Student: The target is a bacterial SnoaL-like domain-containing protein: MALTEQKFKTWLSAYGRAWEARDGTAFAKLFADNALYYWTPFAEPKKGPAEIAAAFLAASNGQREIDFGARVLYVQAQLGAAHWSCAFTRARTGRRVHLDGVLVVQFDDGGKALSLREWWHTDER

The starting binder is a nanobody, numbered sequentially along its chain: QVQLQESGGGLVQPGGSLRLSCAASGTSVNSYAMGWYRQAPGKERELVASIYSDGITKYAESVEGRFTISRDNVKNTLYLQMNSLKPEDTAMYYCRDKSYDSWGQGTQVTVSS

Structure prediction before any mutation:
Amino acid sequence: MALTEQKFKTWLSAYGRAWEARDGTAFAKLFADNALYYWTPFAEPKKGPAEIAAAFLAASNGQREIDFGARVLYVQAQLGAAHWSCAFTRARTGRRVHLDGVLVVQFDDGGKALSLREWWHTDER
Amino acid sequence: QVQLQESGGGLVQPGGSLRLSCAASGTSVNSYAMGWYRQAPGKERELVASIYSDGITKYAESVEGRFTISRDNVKNTLYLQMNSLKPEDTAMYYCRDKSYDSWGQGTQVTVSS
């Protein structure tokens, strides 16, 4: 079944809520068993739900008051692209961080991410 | 162009209720997520409640059980039902569309004897 804008919004909602809750179990459920998550274009991808969740938990451990937003840019076949933003407080410093980026997801037929690529910038105050 | 217009604020006694409305144009209240935020004098703006496109809701701990976020897709309007109001709920309340990072102008809620 082809991806729809509503199905992609539902996936993005689950993605955002998992991040806001720092919930590694919920985050892992978004990905197919053989998923590749390209955190940045420069590093090796995280491979599969367990590694993806571990990386997610490590990165989000010091984040508080997490507030995620997203807007669908494009949906065609099994591919979706979205603009996203996330604001959080870094627990160690108390500083507010804003991330702003684009993500592109290729889905399997079951609505799980097979490939997730991100590009983002950060602003910290 | 996304436009958000809040209404329904006012002065109310402790224990009272108010219902805030946010009329949306240029976006759907069924977008990625809509939220209510508030800002008391001298404080930073804080999230009060969110509703996601799939109907899941999220609340700040301080308002859970007392406030309810909802929407009307036909009227393209977001609501915040506020019950059992306390003086610490006094703030300017803002509607936000998290898809476009767009904000309304705010509506004042004042809870005072």
């Amino acid at each position: 079944m082809a991806l729809t804008e509503q199905k992609f919004k539902t996936w993005l909602s689950a993605y955002g809520r998992a991040w806001e809750a720092r919930d590694g179990t919920a985050f892992a459920k978004l990905f197919a068993d053989n998923a590749l998550y390209y955190w940045t274009p420069f590093a090796e991808p995280k491979k599969g739900p367990a590694e993806i969740a571990a990386a997610f938990l490590a990165a989000s451990n010091g984040q508080r008051e997490i507030d995620f937003g997203a807007r669908v840019l494009y949906v065609q076949a099994q591919l979706g692209a979205a603009h996203w933003s996330c604001a959080f407080t870094r627990a160690r410093t108390g500083r507010r961080v804003h991330l702003d980026g684009v993500l592109v997801v290729q889905f399997d037929d079951g609505g799980k991410a097979l490939s997730l690529r991100e590009w983002w910038h950060t602003d910290e105050r | 162009q996304v436009q958000l217009q809040e209404s329904g604020g006012g002065l109310v006694q402790p224990g009272g209720s108010l219902r805030l409305s946010c009329a949306a144009s240029g976006t759907s209240v069924n977008s990625y997520a809509m939220g209510w935020y508030r800002q008391a004098p001298g404080k930073e703006r804080e999230l009060v409640a969110s509703i996601y496109s799939d109907g899941i809701t999220k609340y700040a701990e301080s308002v859970e059980g007392r406030f309810t976020i909802s929407r009307d897709n036909v009227k393209n309007t977001l609501y915040l039902q506020m019950n059992s109001l306390k003086p610490e709920d006094t703030a300017m309340y803002y509607c936000r569309d998290k898809s476009y990072d767009s904000w309304g102008q705010g509506t004042q809620v004042t809870v005072s004897s």

How does it sit?

Tutor: Every structure and change in binding here comes from computation, not measurement. In CDR1, Tyr32 lies on a patch formed by the target's helical Leu12 and Ser13 and strand residues Phe68, Gly69 and Ala70. CDR2 follows the helix: Asp54 pairs with target Arg17, while Tyr52 and Lys58 engage target Glu20. Framework Tyr37 hydrogen-bonds to target Asp67, which also forms salt bridges with CDR3's Arg96 and Lys98.

Student: What happens with Ala33Val and Ile56Pro in the binder?

Tutor: The pair is predicted to be strongly deleterious. Ala33 has no stable contact and Ile56 rests against target Arg17, but the mutant cannot be placed reliably, so its contacts offer no explanation. The starting design remains the parent, the best so far on which each mutant is built.

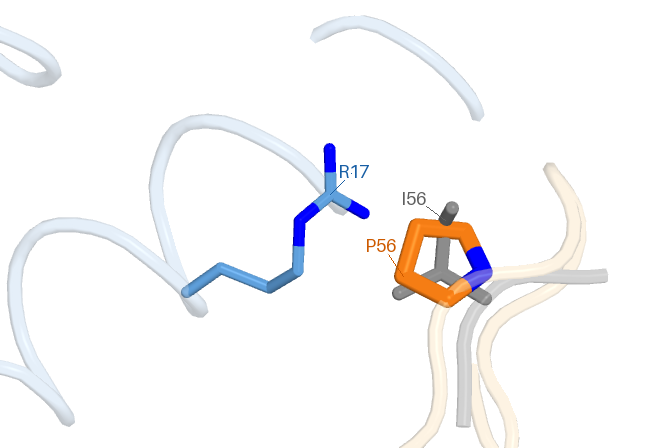
Ile56Pro beside target Arg17, with the old side chain gray, the new one orange and target residues blue. Here and below, any dashes link polar atoms that lie close in one sampled model; the description keeps to bonds found in a majority of the models.

Student: And Tyr32Gln with Tyr100Arg?

Tutor: This mutant is predicted to be beneficial and becomes the parent. Gln32 keeps the packing against target Leu12 and Ser13, and trades the ring's strand packing for hydrogen bonds to target Ser13 and the Ala70 backbone. Arg100, like the tyrosine, lies against target Arg71, despite their shared charge. Binder Asn30, Ser53 and Lys98 gain polar contacts with target Lys9, Ser13 and Glu20, respectively. That network may explain the gain, though neither replacement can be credited alone.

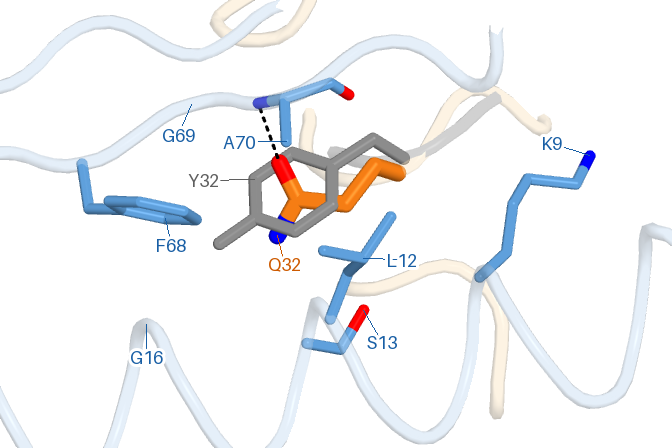
Tyr32Gln among target Leu12, Ser13, Phe68 and Ala70.

Student: How about Gln32Asn and Arg100Ala?

Tutor: Together they are predicted to be deleterious. Asn32 loses glutamine's contacts with target Leu12, Ser13 and Ala70, perhaps because it is a methylene shorter. Ala100 only grazes target Ala70 and Arg71, and the binder shifts.

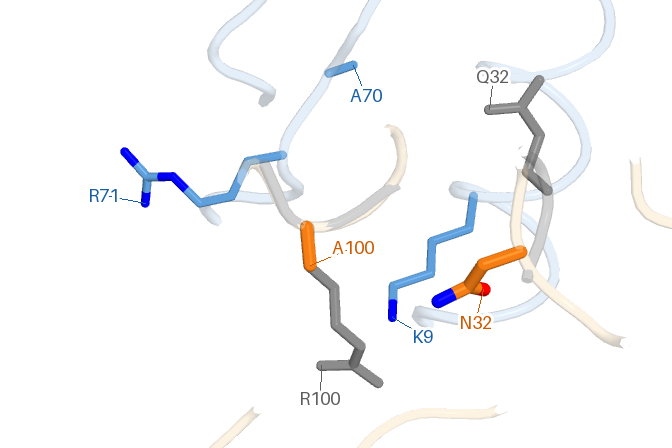
Gln32Asn and Arg100Ala near target Lys9, Ala70 and Arg71, with the old binder laid onto the new pose.

Student: What of Asn30Ser, Gln32Tyr and Ser99Pro?

Tutor: The combination is predicted to be deleterious. Tyr32 reaches target Lys9, Ala70, Arg71 and the Val72 backbone, and Pro99 adds packing against target Ala70. But glutamine's hydrogen bonds go, as do those from Asn30 to target Lys9 and from Ser53 to target Ser13. The new contacts apparently do not compensate.

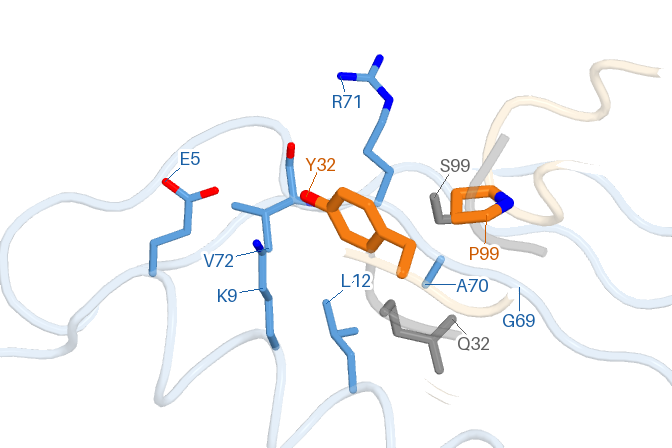
Gln32Tyr and Ser99Pro with target Lys9, Ala70, Arg71 and Val72.

Student: Gln32Leu with Asp54Tyr?

Tutor: That is predicted to be highly deleterious, and no dependable pose emerges. Leucine lacks the amide that can bond to the target's Ala70 backbone, and tyrosine cannot reproduce Asp54's salt bridge to target Arg17. Either loss could matter.

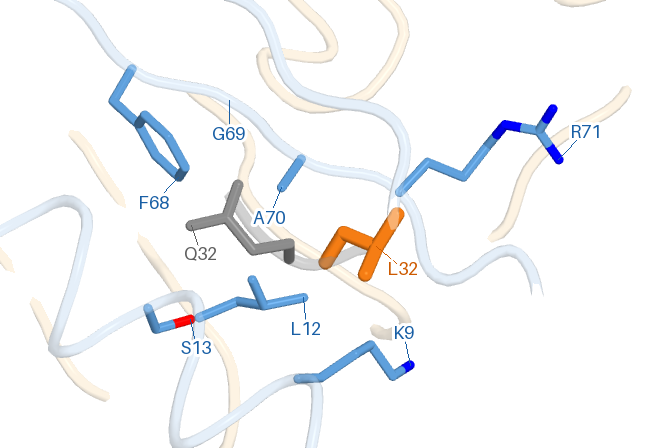
Gln32Leu laid onto the parent's pose, near target Leu12, Ser13 and Ala70.

Student: What do Asn30Leu and Tyr52Met do?

Tutor: They are predicted to be strongly deleterious, leaving the binder's placement uncertain. In the parent, Asn30 has a backbone hydrogen bond with target Lys9, while Tyr52 lies against target Ser13 and Arg17 and bonds to Glu20. Methionine has neither ring nor hydroxyl, which may contribute.

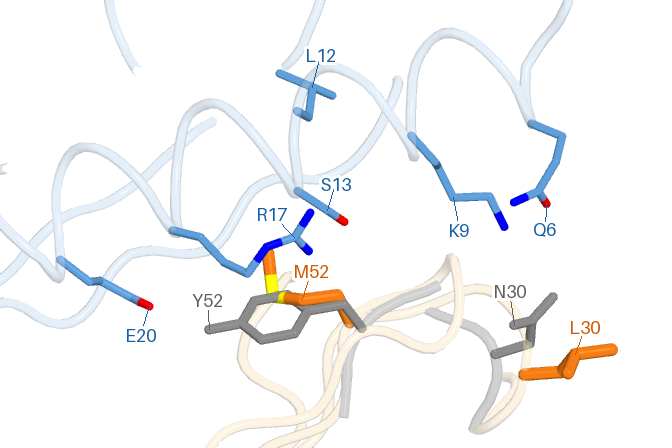
Tyr52Met and Asn30Leu laid onto the parent's pose, with target Lys9, Ser13, Arg17 and Glu20.

Student: And Asp54His plus Ser99Leu?

Tutor: The effect is predicted to be severely deleterious, with no trustworthy complex to inspect. The parent's Asp54 touches target Thr10 and pairs with Arg17, and its Ser99 rests on target Arg71. A mostly uncharged histidine would probably forfeit the salt bridge.

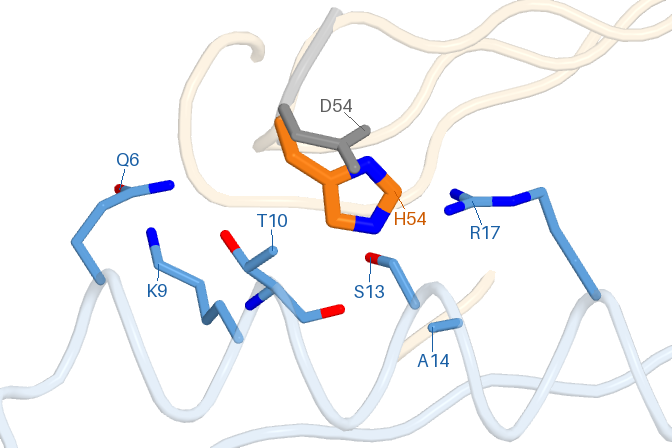
Asp54His laid onto the parent's pose, near target Thr10, Ser13 and Arg17.

Student: How does Ser53Tyr fare with Arg96Ser?

Tutor: This mutant is predicted to be strongly deleterious. Tyr53 still touches target Lys9 but loses serine's hydrogen bond to target Ser13, and Ser96 gives up the salt bridge to target Asp67. Binder Gln32 also loses its bond to target Ala70, so the disturbance spreads, despite some new packing along the strand.

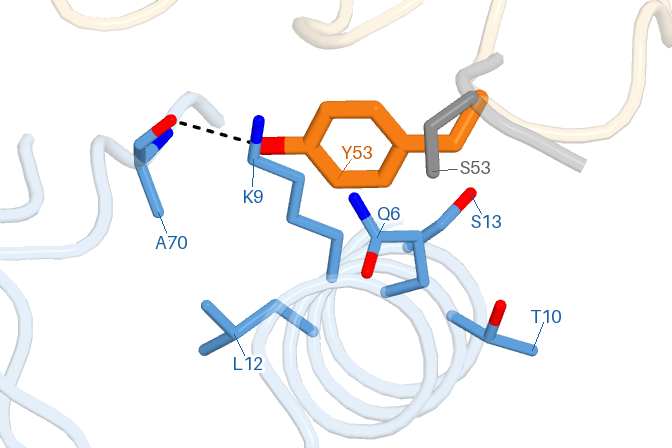
Ser53Tyr beside target Lys9, Thr10 and Ser13.

Student: Lys98Leu and Ser99Trp?

Tutor: They are predicted to be highly deleterious, and the binder finds no convincing position. The parent's Lys98 bridges target Glu20 and Asp67, linking helix and strand, which leucine cannot do. Tryptophan also adds bulk where serine meets target Arg71, so the cause is ambiguous.

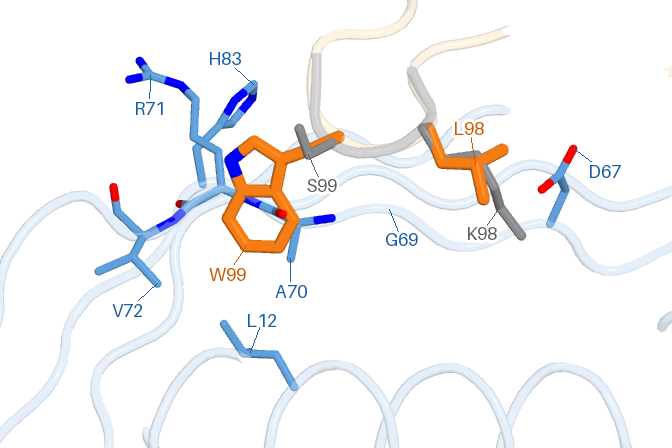
Ser99Trp and Lys98Leu laid onto the parent's pose, near target Asp67, Ala70 and Arg71.

Student: What about Asn30Asp with Arg100Asp?

Tutor: The pair is predicted to be neutral, so the parent stays. Asp30 forms a salt bridge with target Lys9 in place of a backbone hydrogen bond. Asp100 removes the like charge beside target Arg71 but also loses the packing there. Gains and losses may cancel.

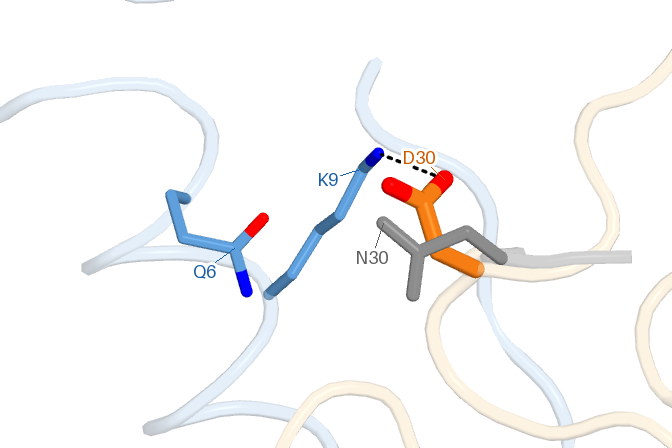
Asn30Asp with target Gln6 and Lys9.

Student: And Ser31Thr with Ser99Tyr?

Tutor: These replacements are predicted to be beneficial, and both pass into the new parent. Position 31 only brushes target Lys9 either way. Whereas Ser99 lies against target Arg71, Tyr99 covers target Leu12, Ser13, Phe68 and Ala70, a largely nonpolar patch suited to a ring. The pose shifts: binder Gln32 moves from target Leu12 toward Lys9, and framework Glu44 reaches target His98 and Arg125. The contacts suggest Tyr99 matters more, but its effect is not isolated.

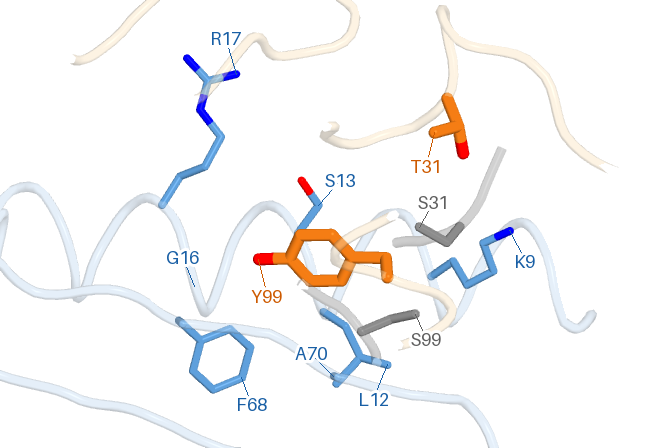
Ser99Tyr and Ser31Thr among target Lys9, Leu12, Ser13, Phe68 and Ala70.

Student: What follows from Thr31Ser, Gln32Tyr and Ile56Val?

Tutor: The trio is predicted to be strongly deleterious. Positions 31 and 56 remain marginal contacts. Tyr32 keeps glutamine's contact with target Ser13 but not Lys9, and binder Tyr99 loses target Leu12. Two tyrosines may be competing for one patch.

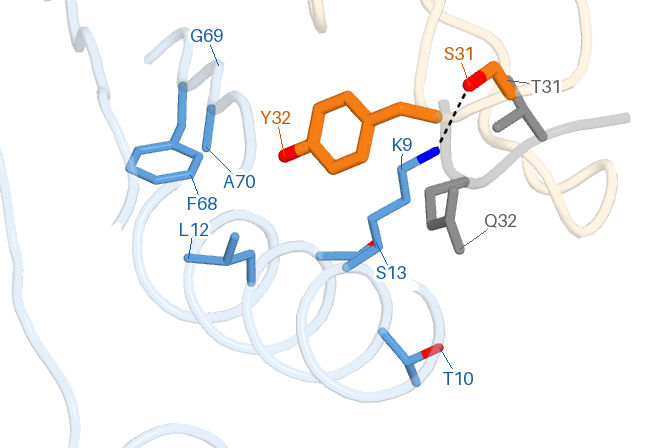
Gln32Tyr and Thr31Ser near target Lys9, Leu12 and Ser13.

Student: Asn30Ser with Ile56Pro?

Tutor: That mutant is predicted to be neutral and is not kept. Neither residue at position 30 holds a stable contact, and proline, like isoleucine in this parent, only skims target Arg17.

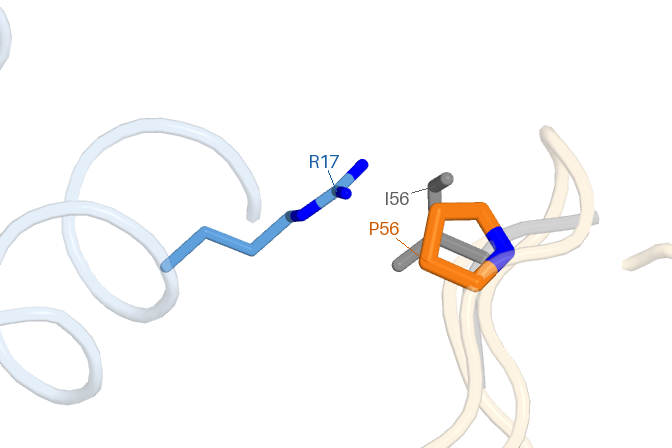
Ile56Pro next to target Arg17.

Student: How about Gln32Tyr and Tyr99Asp?

Tutor: The exchange is predicted to be severely deleterious. Tyr32 takes over the target patch around Leu12 and Phe68, while Asp99 pairs with target Arg71 and hydrogen-bonds to His83. The binder shifts, and its Glu44 loses target His98 and Arg125. It seems to matter which loop supplies the ring.

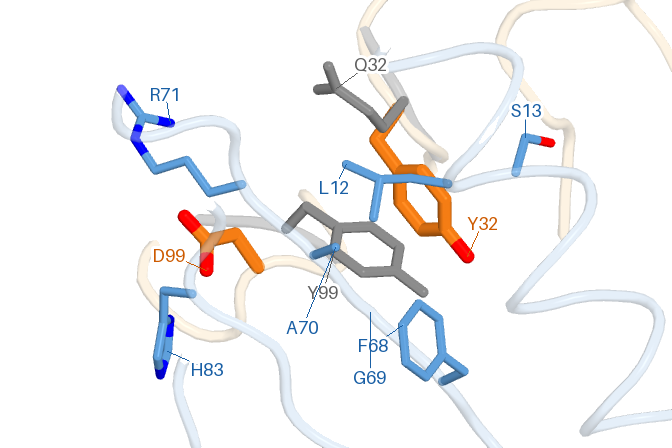
Tyr99Asp and Gln32Tyr near target Leu12, Phe68, Arg71 and His83, with the old binder laid onto the new pose.

Student: And Thr31Glu, Tyr52Trp and Asp54Glu?

Tutor: Together they are predicted to be deleterious. Glu31 gains a salt bridge to target Lys9, and Glu54 preserves the one to target Arg17. Trp52 still lies against that arginine but loses tyrosine's hydrogen bond to target Glu20, a plausible cost.

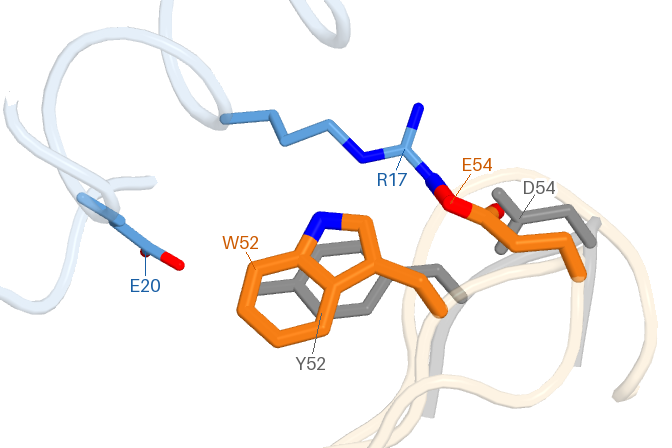
Tyr52Trp and Asp54Glu with target Arg17 and Glu20.

Student: What of Asp54Asn with Arg96Pro?

Tutor: This is predicted to be highly deleterious, with no reliable pose. Asparagine removes the charge facing target Arg17. In this parent Arg96 only grazes target Asp67, Gly69 and Ser85, but proline could distort the base of CDR3.

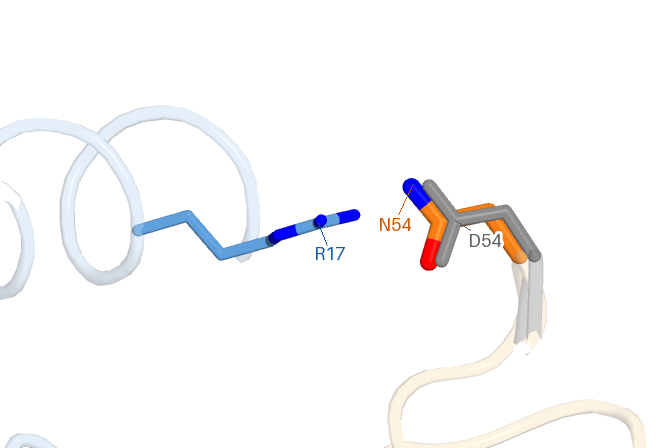
Asp54Asn laid onto the parent's pose, beside target Arg17.

Student: Tyr99Thr and Asp101Glu?

Tutor: The pair is predicted to be strongly deleterious, and the complex is too uncertain to interpret. Threonine is probably too small to span target Leu12, Ser13, Phe68 and Ala70 as tyrosine does. Lengthening Asp101 might also upset its packing against target Arg71.

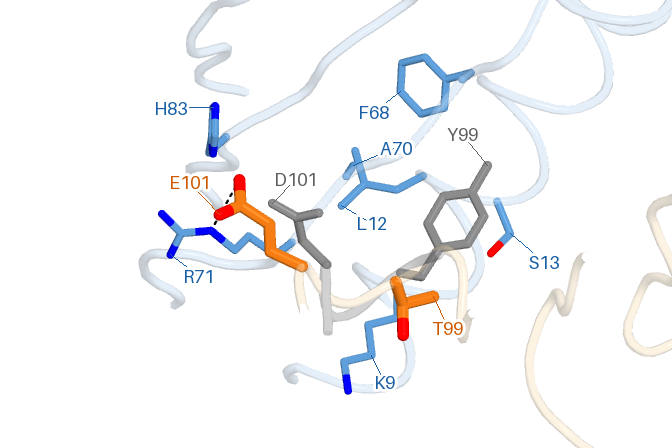
Tyr99Thr and Asp101Glu with target Leu12, Phe68, Ala70 and Arg71.

Student: What happens with Tyr52Arg and Tyr99Pro?

Tutor: They are predicted to be severely deleterious, and no credible placement results. Arginine would put a positive charge where Tyr52 lies against target Arg17, while proline takes the aromatic ring off the target's Leu12 and Phe68. Both could contribute.

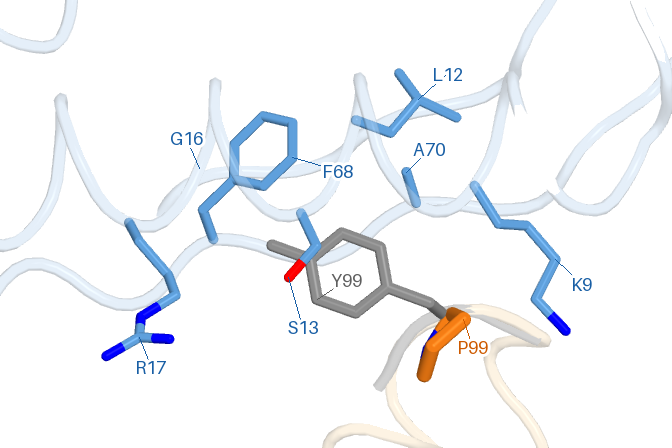
Tyr99Pro laid onto the parent's pose, near target Leu12, Ser13, Phe68 and Ala70.

Student: And Asn30Ser, Ala33Val and Ile56Pro?

Tutor: This mutant is predicted to be beneficial, and all three replacements are kept. Ser30 still makes no stable contact, and Pro56 skims target Arg17. Those two together are neutral in the same parent, which points to Val33. It just reaches target Ser13, unlike alanine, so its effect may be indirect: binder Gln32 trades its packing for a hydrogen bond to target Lys9, and Tyr99 gains packing on that lysine. Ala33Val with Ile56Pro is strongly deleterious in the starting design, so the surrounding sequence appears decisive.

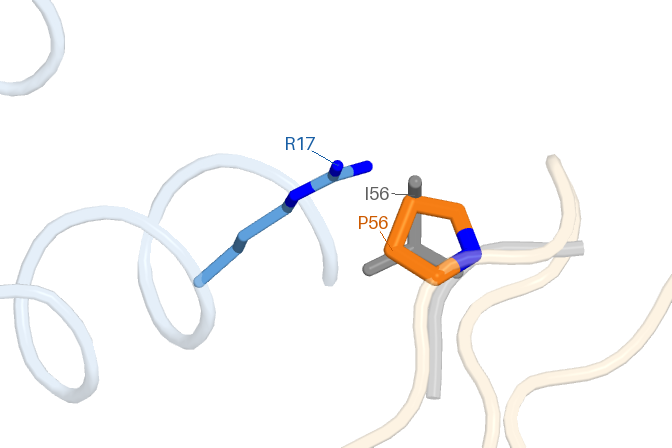
Ile56Pro alongside target Arg17.

Student: Which design is best overall?

Tutor: This latest one, which is predicted to bind far better than the start and has a confidently modelled interface. It carries Asn30Ser, Ser31Thr, Tyr32Gln, Ala33Val, Ile56Pro, Ser99Tyr and Tyr100Arg.

Its sequence is: QVQLQESGGGLVQPGGSLRLSCAASGTSVSTQVMGWYRQAPGKERELVASIYSDGPTKYAESVEGRFTISRDNVKNTLYLQMNSLKPEDTAMYYCRDKYRDSWGQGTQVTVSS

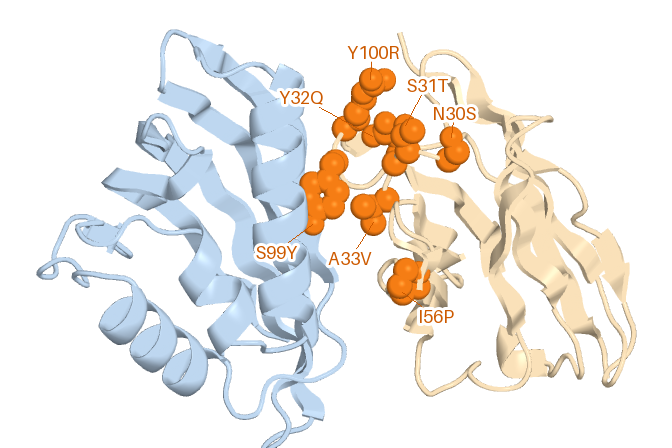
The whole final complex, with the target pale blue, the binder pale orange and side chains that differ from the start as orange spheres.

Student: So what does this target want from a binder?

Tutor: The predictions favor a tyrosine at binder position 99, covering target Lys9, Leu12, Ser13, Phe68 and Ala70, accompanied by glutamine at 32 and, in that setting, valine at 33. Along the helix, they favor Tyr52 for its ring against target Arg17 and its hydrogen bond to Glu20, plus an acidic residue at 54 facing that arginine. Binder Lys98 bridges target Glu20 and Asp67, and the backbones of Lys98 and Arg100 bond to that of target Ala70. The framework takes part too, with Tyr37 on target Asp67 and Glu44 on target His98 and Arg125.

Since the replacements come in groups, individual blame is tentative. Still, the predictions disfavor mutants that put a second ring at binder position 32, remove the charge at 54 or 98, or replace Tyr52 or Tyr99. An added salt bridge to target Lys9 or Arg71 is no guarantee of better predicted binding.